Biochemist: A tryptophan sits just ahead of the paired cysteines in this target, a thiol-disulfide isomerase or thioredoxin from Pseudomonadota.

The target sequence is: MFRLLAALALIVSAHLASAAEPSADFTLASNKGDNLRLAEQRGDVIMLNFWASWCGPCRKEMPLLDELNARYAAAGFQVWGVNVDAERADAEKMLGKIPVDFPILFDSAGNVSKLYGIDAMPSSVFIDRDGNVRQIHRGYRDGDEAAYKKIIKELIRE

The starting nanobody is: EVQLVESGGGVVQPGRSLRLSCAASGFAFEFFFMHWVRQAPGKGLEWIGNIFGDEYINYNPSLKSLVTISRDDSTNTLYLQMNSLRAEDTAIYYCARGRFGPSGSERNLGSWGKGTLVTVSS

The predicted pose of the binder on its target:
């Protein structure tokens, strides 16, 4: 009597064991009147863009972010510009020069930037409809527009 | 892996100038604050200043007239120019990659180099 019992059921489980990476929740004051809370945005795809007024590459990508926000809004995509200037007035001065329609959230104390481990400027965090972090893009160079559009299109189709 | 290698230290007479370099590798140098910090013998760490890009530079107010920080993103190199050196400028000089923002607080410093010794001696 051969004891051939049960080693075949465990191989499939290893590929499904990758846990989703939940986004850390936060609430910040915004330039849209009310505070905004990330956990209240489930069902939407959220691009968090961490930026500062002293950041040249941040300024270069702002018009692109505004275009992406408008283009994909009907599909449930939002850009949230998380500003890390210590003084809100510095952020507002730059926004007067390069206005955008997407919400700006003020992380003047740096707590949300720290929570997300932000070190490069700019940094963009792509969050799916279930609130899971799907991609982090550090920095901005010419040509990165294609990478942004690719991940946005992927996430809005889910 | 992040690597930061300081060079240009040595023995120099009071009143002279010295330029230190920090060669960076293993990360996209242009998107980070870079910092200079020094430690004199028997003393704590003293933040000198930092830089992001080519024009956003912050200095320790007590050192601002004595030093100039610059960077070359094409060669991934950070520089510290020191002028009119004094005996109290004798220290190990470190470069460090910032975590984020303009703060010189030690908690805002990530990776460090091993340092280069500057000795100001007559």
């Amino acid at each position: 009597m051969f004891r051939l019992l049960a080693a075949l059921a465990l191989i499939v489980s290893a590929h499904l064991a990758s846990a989703a990476e939940p986004s850390a929740d936060f609430t910040l004051a915004s330039n849209k009147g009310d505070n905004l809370r990330l956990a209240e945005q489930r069902g939407d795809v959220i691009m968090l863009n961490f930026w500062a007024s002293w950041c040249g590459p941040c300024r270069k990508e702002m018009p692109l972010l505004d275009e992406l926000n408008a283009r994909y809004a009907a599909a449930g995509f939002q850009v949230w510009g998380v500003n890390v200037d210590a003084e809100r007035a510095d952020a507002e001065k730059m926004l007067g020069k390069i206005p955008v329609d997407f919400p700006i959230l003020f992380d003047s104390a740096g707590n949300v930037s720290k929570l997300y481990g932000i070190d490069a400027m700019p940094s963009s965090v792509f969050i799916d409809r279930d609130g899971n972090v799907r991609q982090i893009h550090r920095g901005y160079r010419d040509g990165d527009e294609a990478a942004y559009k690719k991940i946005i299109k992927e996430l809005i189709r889910e | 892996e992040v690597q930061l290698v300081e060079s240009g230290g040595g023995v120099v007479q009071p009143g002279r100038s010295l330029r230190l370099s920090c060669a960076a590798s293993g990360f996209a140098f242009e998107f980070f604050f870079m910092h200079w910090v020094r430690q004199a013998p028997g003393k704590g760490l003293e933040w000198i200043g930092n830089i992001f890009g080519d024009e956003y530079i912050n200095y320790n107010p007590s050192l601002k007239s004595l030093v100039t920080i610059s960077r070359d993103d094409s060669t991934n190199t950070l520089y510290l120019q020191m002028n009119s050196l004094r005996a109290e400028d004798t220290a190990i000089y470190y470069c460090a990659r910032g975590r984020f923002g303009p703060s010189g607080s030690e908690r805002n410093l990530g990776s460090w180099g091993k340092g280069t010794l500057v000795t100001v001696s007559s």

How do they meet?

Structural biologist: Every structure and outcome here is predicted by computation, and none is measured. Numbering runs sequentially along each chain, without an antibody scheme. That tryptophan, target W54, meets binder F33, F52 and Y56 in a site made mostly of loops. Binder E30 and R97 form salt bridges with target R141 and D119, respectively.

Biochemist: Each mutant carries replacements in the binder and faces the incumbent, the best design so far. What about F31L/G101H/P102E?

Structural biologist: In CDR1, F31 lies against target P57, G139, Y140 and R141, while G101 and P102 in CDR3 graze W54. The mutant underperforms badly in silico. The pose shifts, and L31 keeps a backbone hydrogen bond to target M121 but rests only on A120 and G139. Losing the ring may matter, though this mutant cannot separate the replacements.

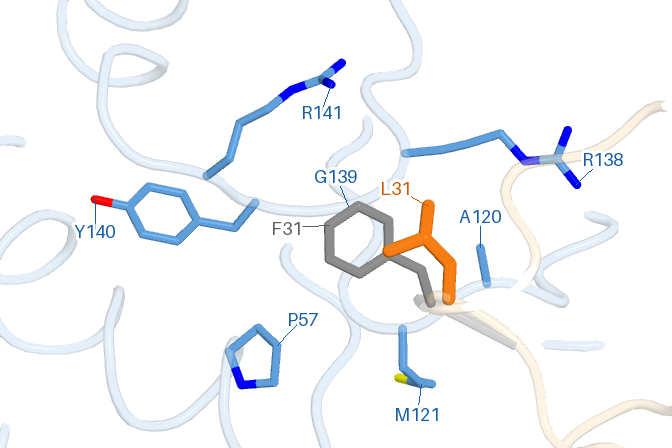
F31L is shown with the old side chain gray, the new one orange and target residues, including P57, G139 and R141, blue. In every panel, a dashed line is a polar contact in that particular model; the text counts only contacts that most of the models share.

Biochemist: And F52Q, in CDR2?

Structural biologist: F52 covers target W54, C55 and M121. In silico, glutamine underperforms by a wide margin. No reliable binding mode emerges, probably because a flexible polar amide substitutes poorly for a ring on this hydrophobic patch.

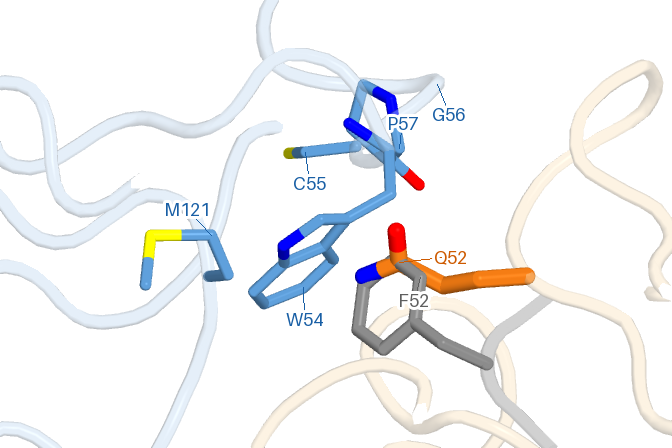
F52Q appears beside target W54, C55 and M121.

Biochemist: What does E55W do?

Structural biologist: E55, also in CDR2, has no stable partner on the target. The mutant runs about level with the incumbent, which stays. The new tryptophan reaches target W54, but that contact apparently adds little.

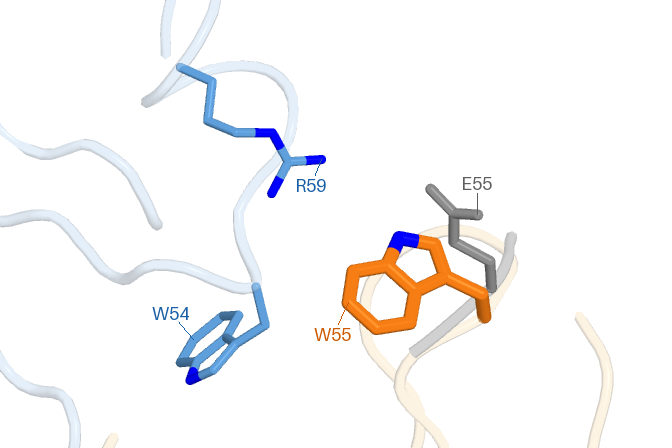
E55W is drawn with target W54 and R59.

Biochemist: How about F32L?

Structural biologist: F32 in CDR1 rests on target D119 and A120. Leucine underperforms in silico. It touches the same residues, and binder P102 gains contact with W54, but binder R97 loses its salt bridge to D119. The phenyl ring may help keep that pair aligned.

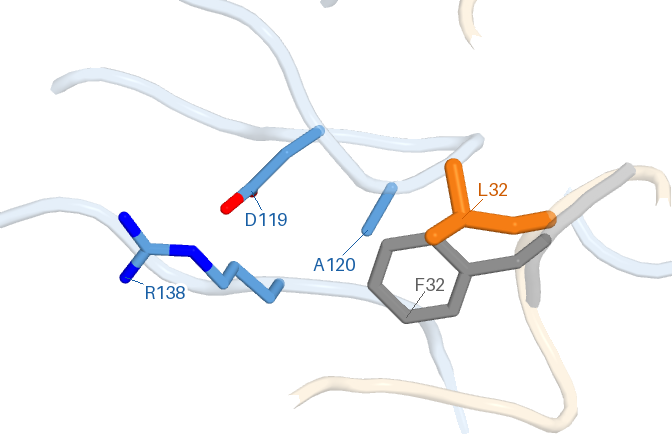
F32L is shown near target D119, A120 and R138.

Biochemist: What happens with F31Y?

Structural biologist: F31 spans target P57 and the stretch from G139 to R141. This mutant underperforms in silico. Y31 keeps P57, G139 and the M121 backbone bond, and hydrogen-bonds to the Y140 backbone. However, packing against Y140 and R141 goes, as does the bridge from binder E30 to R141. Accommodating the hydroxyl seems to cost more than it returns.

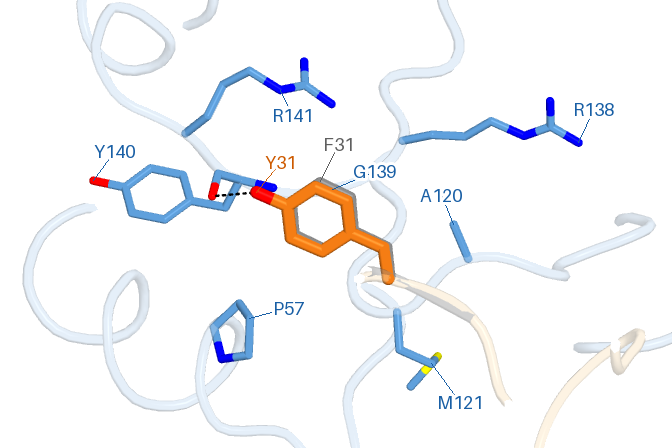
F31Y appears among target P57, G139, Y140 and R141.

Biochemist: And F31E/R97Q/G98K?

Structural biologist: F31 occupies that same patch, while in CDR3, R97 pairs with target D119 and G98 brushes it. The combination underperforms heavily in silico and cannot be placed with confidence. Putting a charge in the ring's place and removing a salt bridge could both contribute.

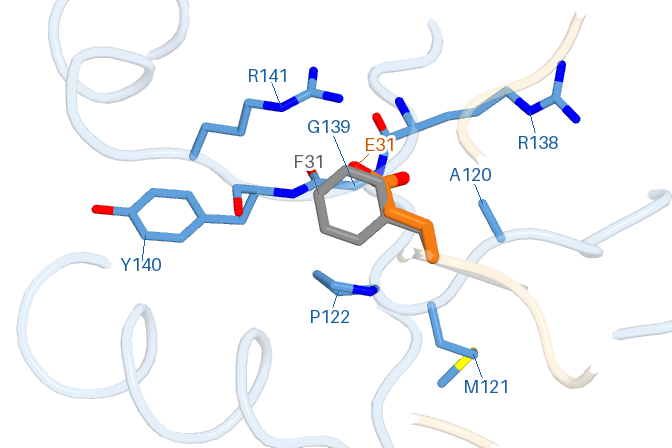
F31E is overlaid on the earlier design's pose, near target M121, G139 and R141.

Biochemist: What about S103D?

Structural biologist: S103 in CDR3 makes no consistent target contact. The mutant outperforms the start in silico and becomes the incumbent. D103 has no consistent contact here either, although binder F100 gains one with target I118. An effect on loop shape is possible, but the contacts leave the cause open.

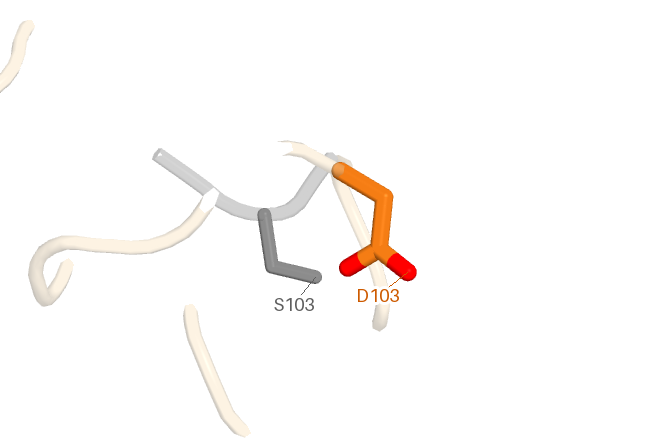
S103D is shown with no target residue close enough to draw.

Biochemist: On that background, how does F31L fare alone?

Structural biologist: F31 still meets target P57, G139, Y140 and R141. Leucine underperforms severely in silico, leaving no trustworthy pose. With the replacement isolated, it seems that hydrophobicity is not enough and the patch prefers a flat, unsubstituted ring.

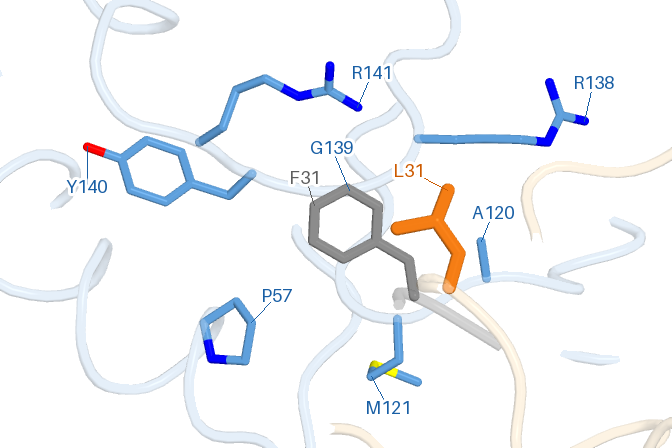
F31L is drawn against target P57, G139, Y140 and R141.

Biochemist: What comes of F52Y/F100V/N108D?

Structural biologist: F52 sits on target W54, C55 and M121. In CDR3, F100 touches W54, V84, S113, I118 and M121, while N108 has no regular partner. This mutant outperforms in silico, and all three replacements carry forward. Y52 preserves the ring's contacts and adds a hydrogen bond to the M121 backbone. V100 and D108 make no lasting contact, but binder P102 settles onto target A86, A109 and G110. Either the new bond or a repositioned CDR3 could be responsible.

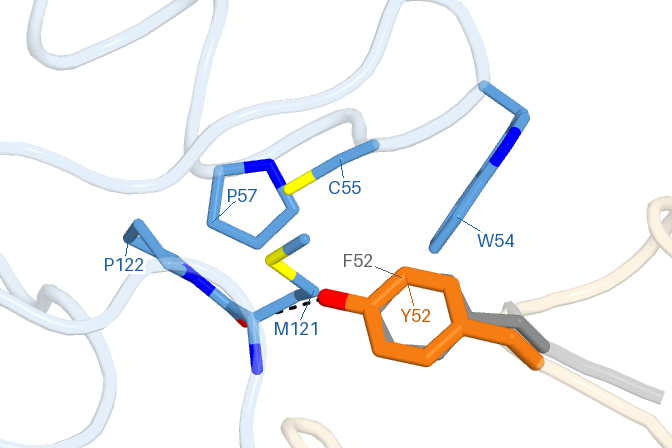
F52Y appears with target W54, C55 and M121.

Biochemist: And P102N?

Structural biologist: P102 now lies on target A86, A109 and G110. The mutant roughly ties in silico, so proline stays. N102 gives up those contacts, while binder F32 reaches target R138 and binder V100 reaches V84, perhaps compensating.

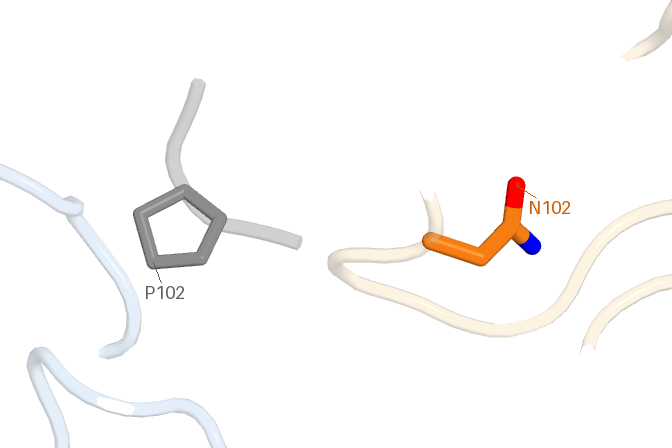
P102N is shown with the old binder laid onto the new pose and no target residue near enough to draw.

Biochemist: How does R99Y/P102S compare?

Structural biologist: R99 in CDR3 lies along target K114, I118 and D119, and P102 holds the patch around A109. The pair underperforms in silico. Y99 touches K114 and G117, S102 finds no stable partner, and binder F32 gains R138. Since asparagine is tolerated at 102, I suspect the loss of arginine near acidic D119, but serine may behave differently.

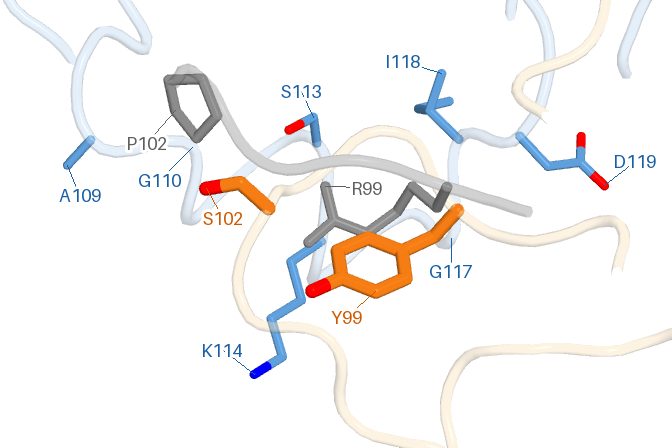
R99Y/P102S is drawn with target A109, G110, K114 and D119.

Biochemist: What does A28D do?

Structural biologist: A28 in CDR1 only skims target R141. Aspartate outperforms in silico and joins the incumbent. D28 forms a salt bridge with R141, and binder V100 picks up target V84. A second carboxylate alongside binder E30 probably suits the arginine's broad positive group.

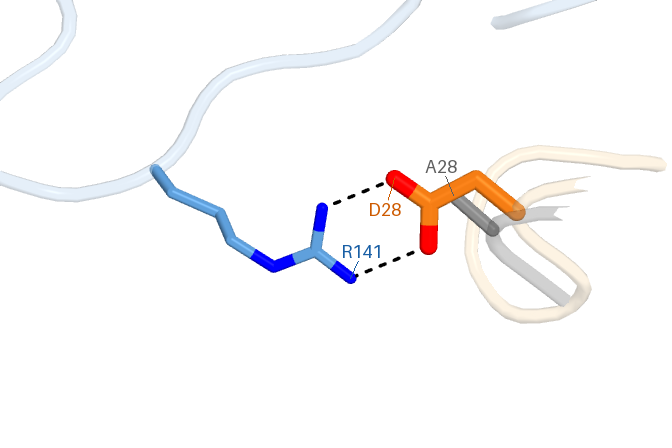
A28D appears beside target R141.

Biochemist: And E30A/Y52D/D103F?

Structural biologist: E30 pairs with target R141, and Y52 covers W54, C55 and M121. In this incumbent, D103 hydrogen-bonds to W54 and the A86 backbone, despite the nearby negative charges of target D85 and D90. In silico the mutant underperforms drastically, with no dependable arrangement of the chains. Each replacement removes an interacting side chain, so the blame cannot be divided.

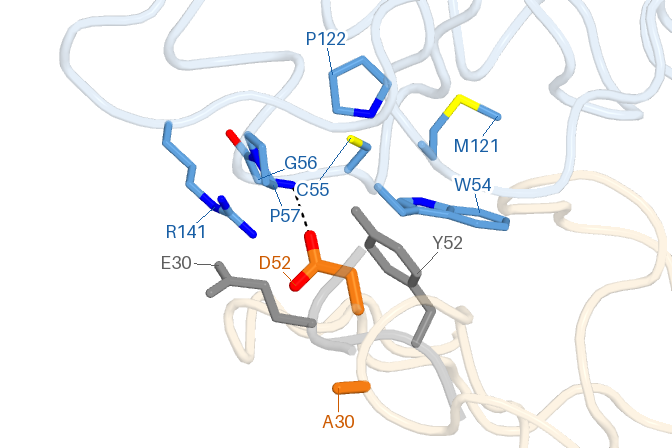
Y52D and E30A are shown with target W54, C55, M121 and R141.

Biochemist: What about F32W/E106Y?

Structural biologist: F32 contacts target D119 and A120, and E106 in CDR3 just reaches K114. The mutant greatly underperforms in silico. W32 keeps the same partners, Y106 has no persistent one, and binder R99 gains target G117. The bridge from binder R97 to D119 disappears, and binder V100 loses both V84 and a backbone hydrogen bond with I118. The bulky indole may displace CDR3, although E106Y could contribute.

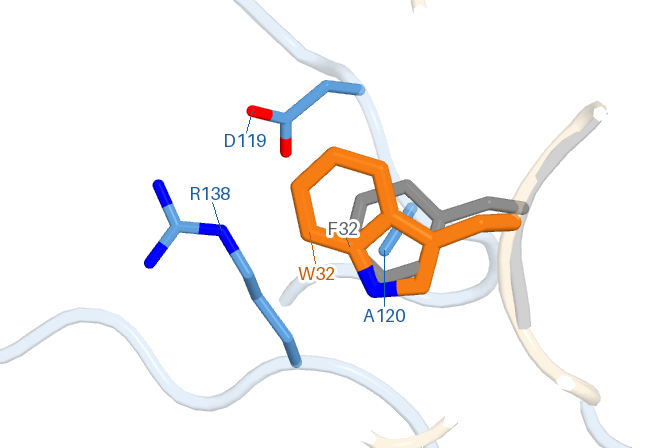
F32W is drawn near target D119, A120 and R138.

Biochemist: How does F32Y/Y56M fare?

Structural biologist: F32 again rests on target D119 and A120, and Y56 in CDR2 leans on W54. This pair outperforms in silico and becomes the incumbent. Y32 and M56 retain those contacts, binder E55 gains a salt bridge with target R59, and binder V100 leaves V84. The new bridge may explain the gain, but neither replacement can take the credit alone.

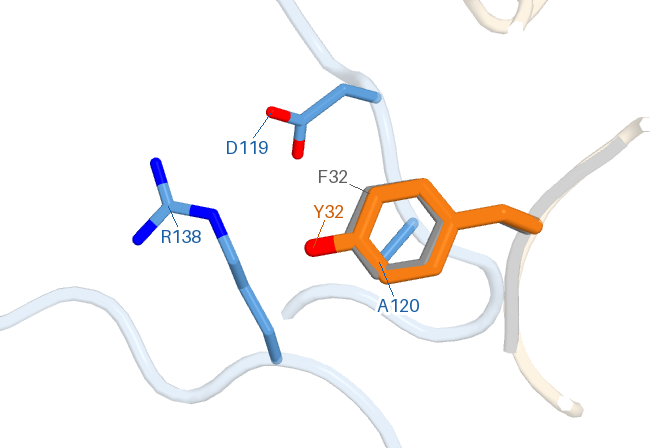
F32Y appears with target D119, A120 and R138.

Biochemist: And Y52D/G101S?

Structural biologist: Y52 covers target W54, C55 and M121 and bonds to the M121 backbone, while G101 lightly touches W54 and V84. The mutant underperforms by a long way in silico, and its placement is uncertain. That fits a need for a ring at 52, as F52Q suggests, though G101S may also hurt.

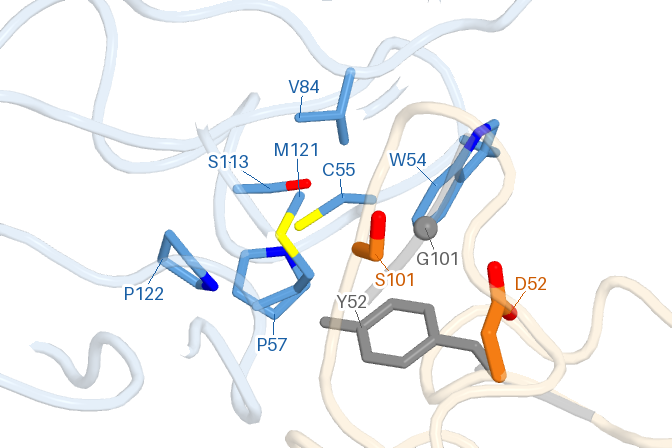
Y52D/G101S is overlaid on the earlier design's pose, near target W54, C55, V84 and M121.

Biochemist: Which design is best overall?

Structural biologist: The one carrying A28D/F32Y/F52Y/Y56M/F100V/S103D/N108D. It far outperforms the start in silico, with a confidently predicted interface.

Its sequence is: EVQLVESGGGVVQPGRSLRLSCAASGFDFEFYFMHWVRQAPGKGLEWIGNIYGDEMINYNPSLKSLVTISRDDSTNTLYLQMNSLRAEDTAIYYCARGRVGPDGSERDLGSWGKGTLVTVSS

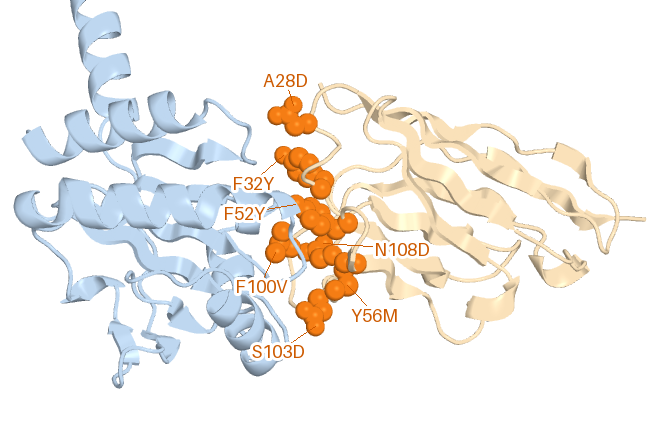
The whole final complex shows the target pale blue and the binder pale orange, with side chains that differ from the start as orange spheres.

Biochemist: So what does this target want from a binder?

Structural biologist: The predictions favor two aromatic anchors. One is phenylalanine at binder position 31, against target P57 and G139 to R141. The other is a ring at 52 over W54, C55 and M121, where tyrosine can also bond to the backbone. Binder F33 and M56 add packing around W54, and position 32 suits phenylalanine or tyrosine.

Around that core, they favor complementary charges: binder D28 and E30 for target R141, binder R97 for D119, and binder E55 for R59. In the best design's CDR3, V100 lies along target I118 to M121, P102 meets the loop around A109, and D103 hydrogen-bonds to W54 and A86.

The predictions argue against leucine or tyrosine at 31, glutamine at 52 and leucine at 32. Combined mutants also caution, less decisively, against acids at either anchor, tryptophan at 32 and removing the arginines at 97 or 99.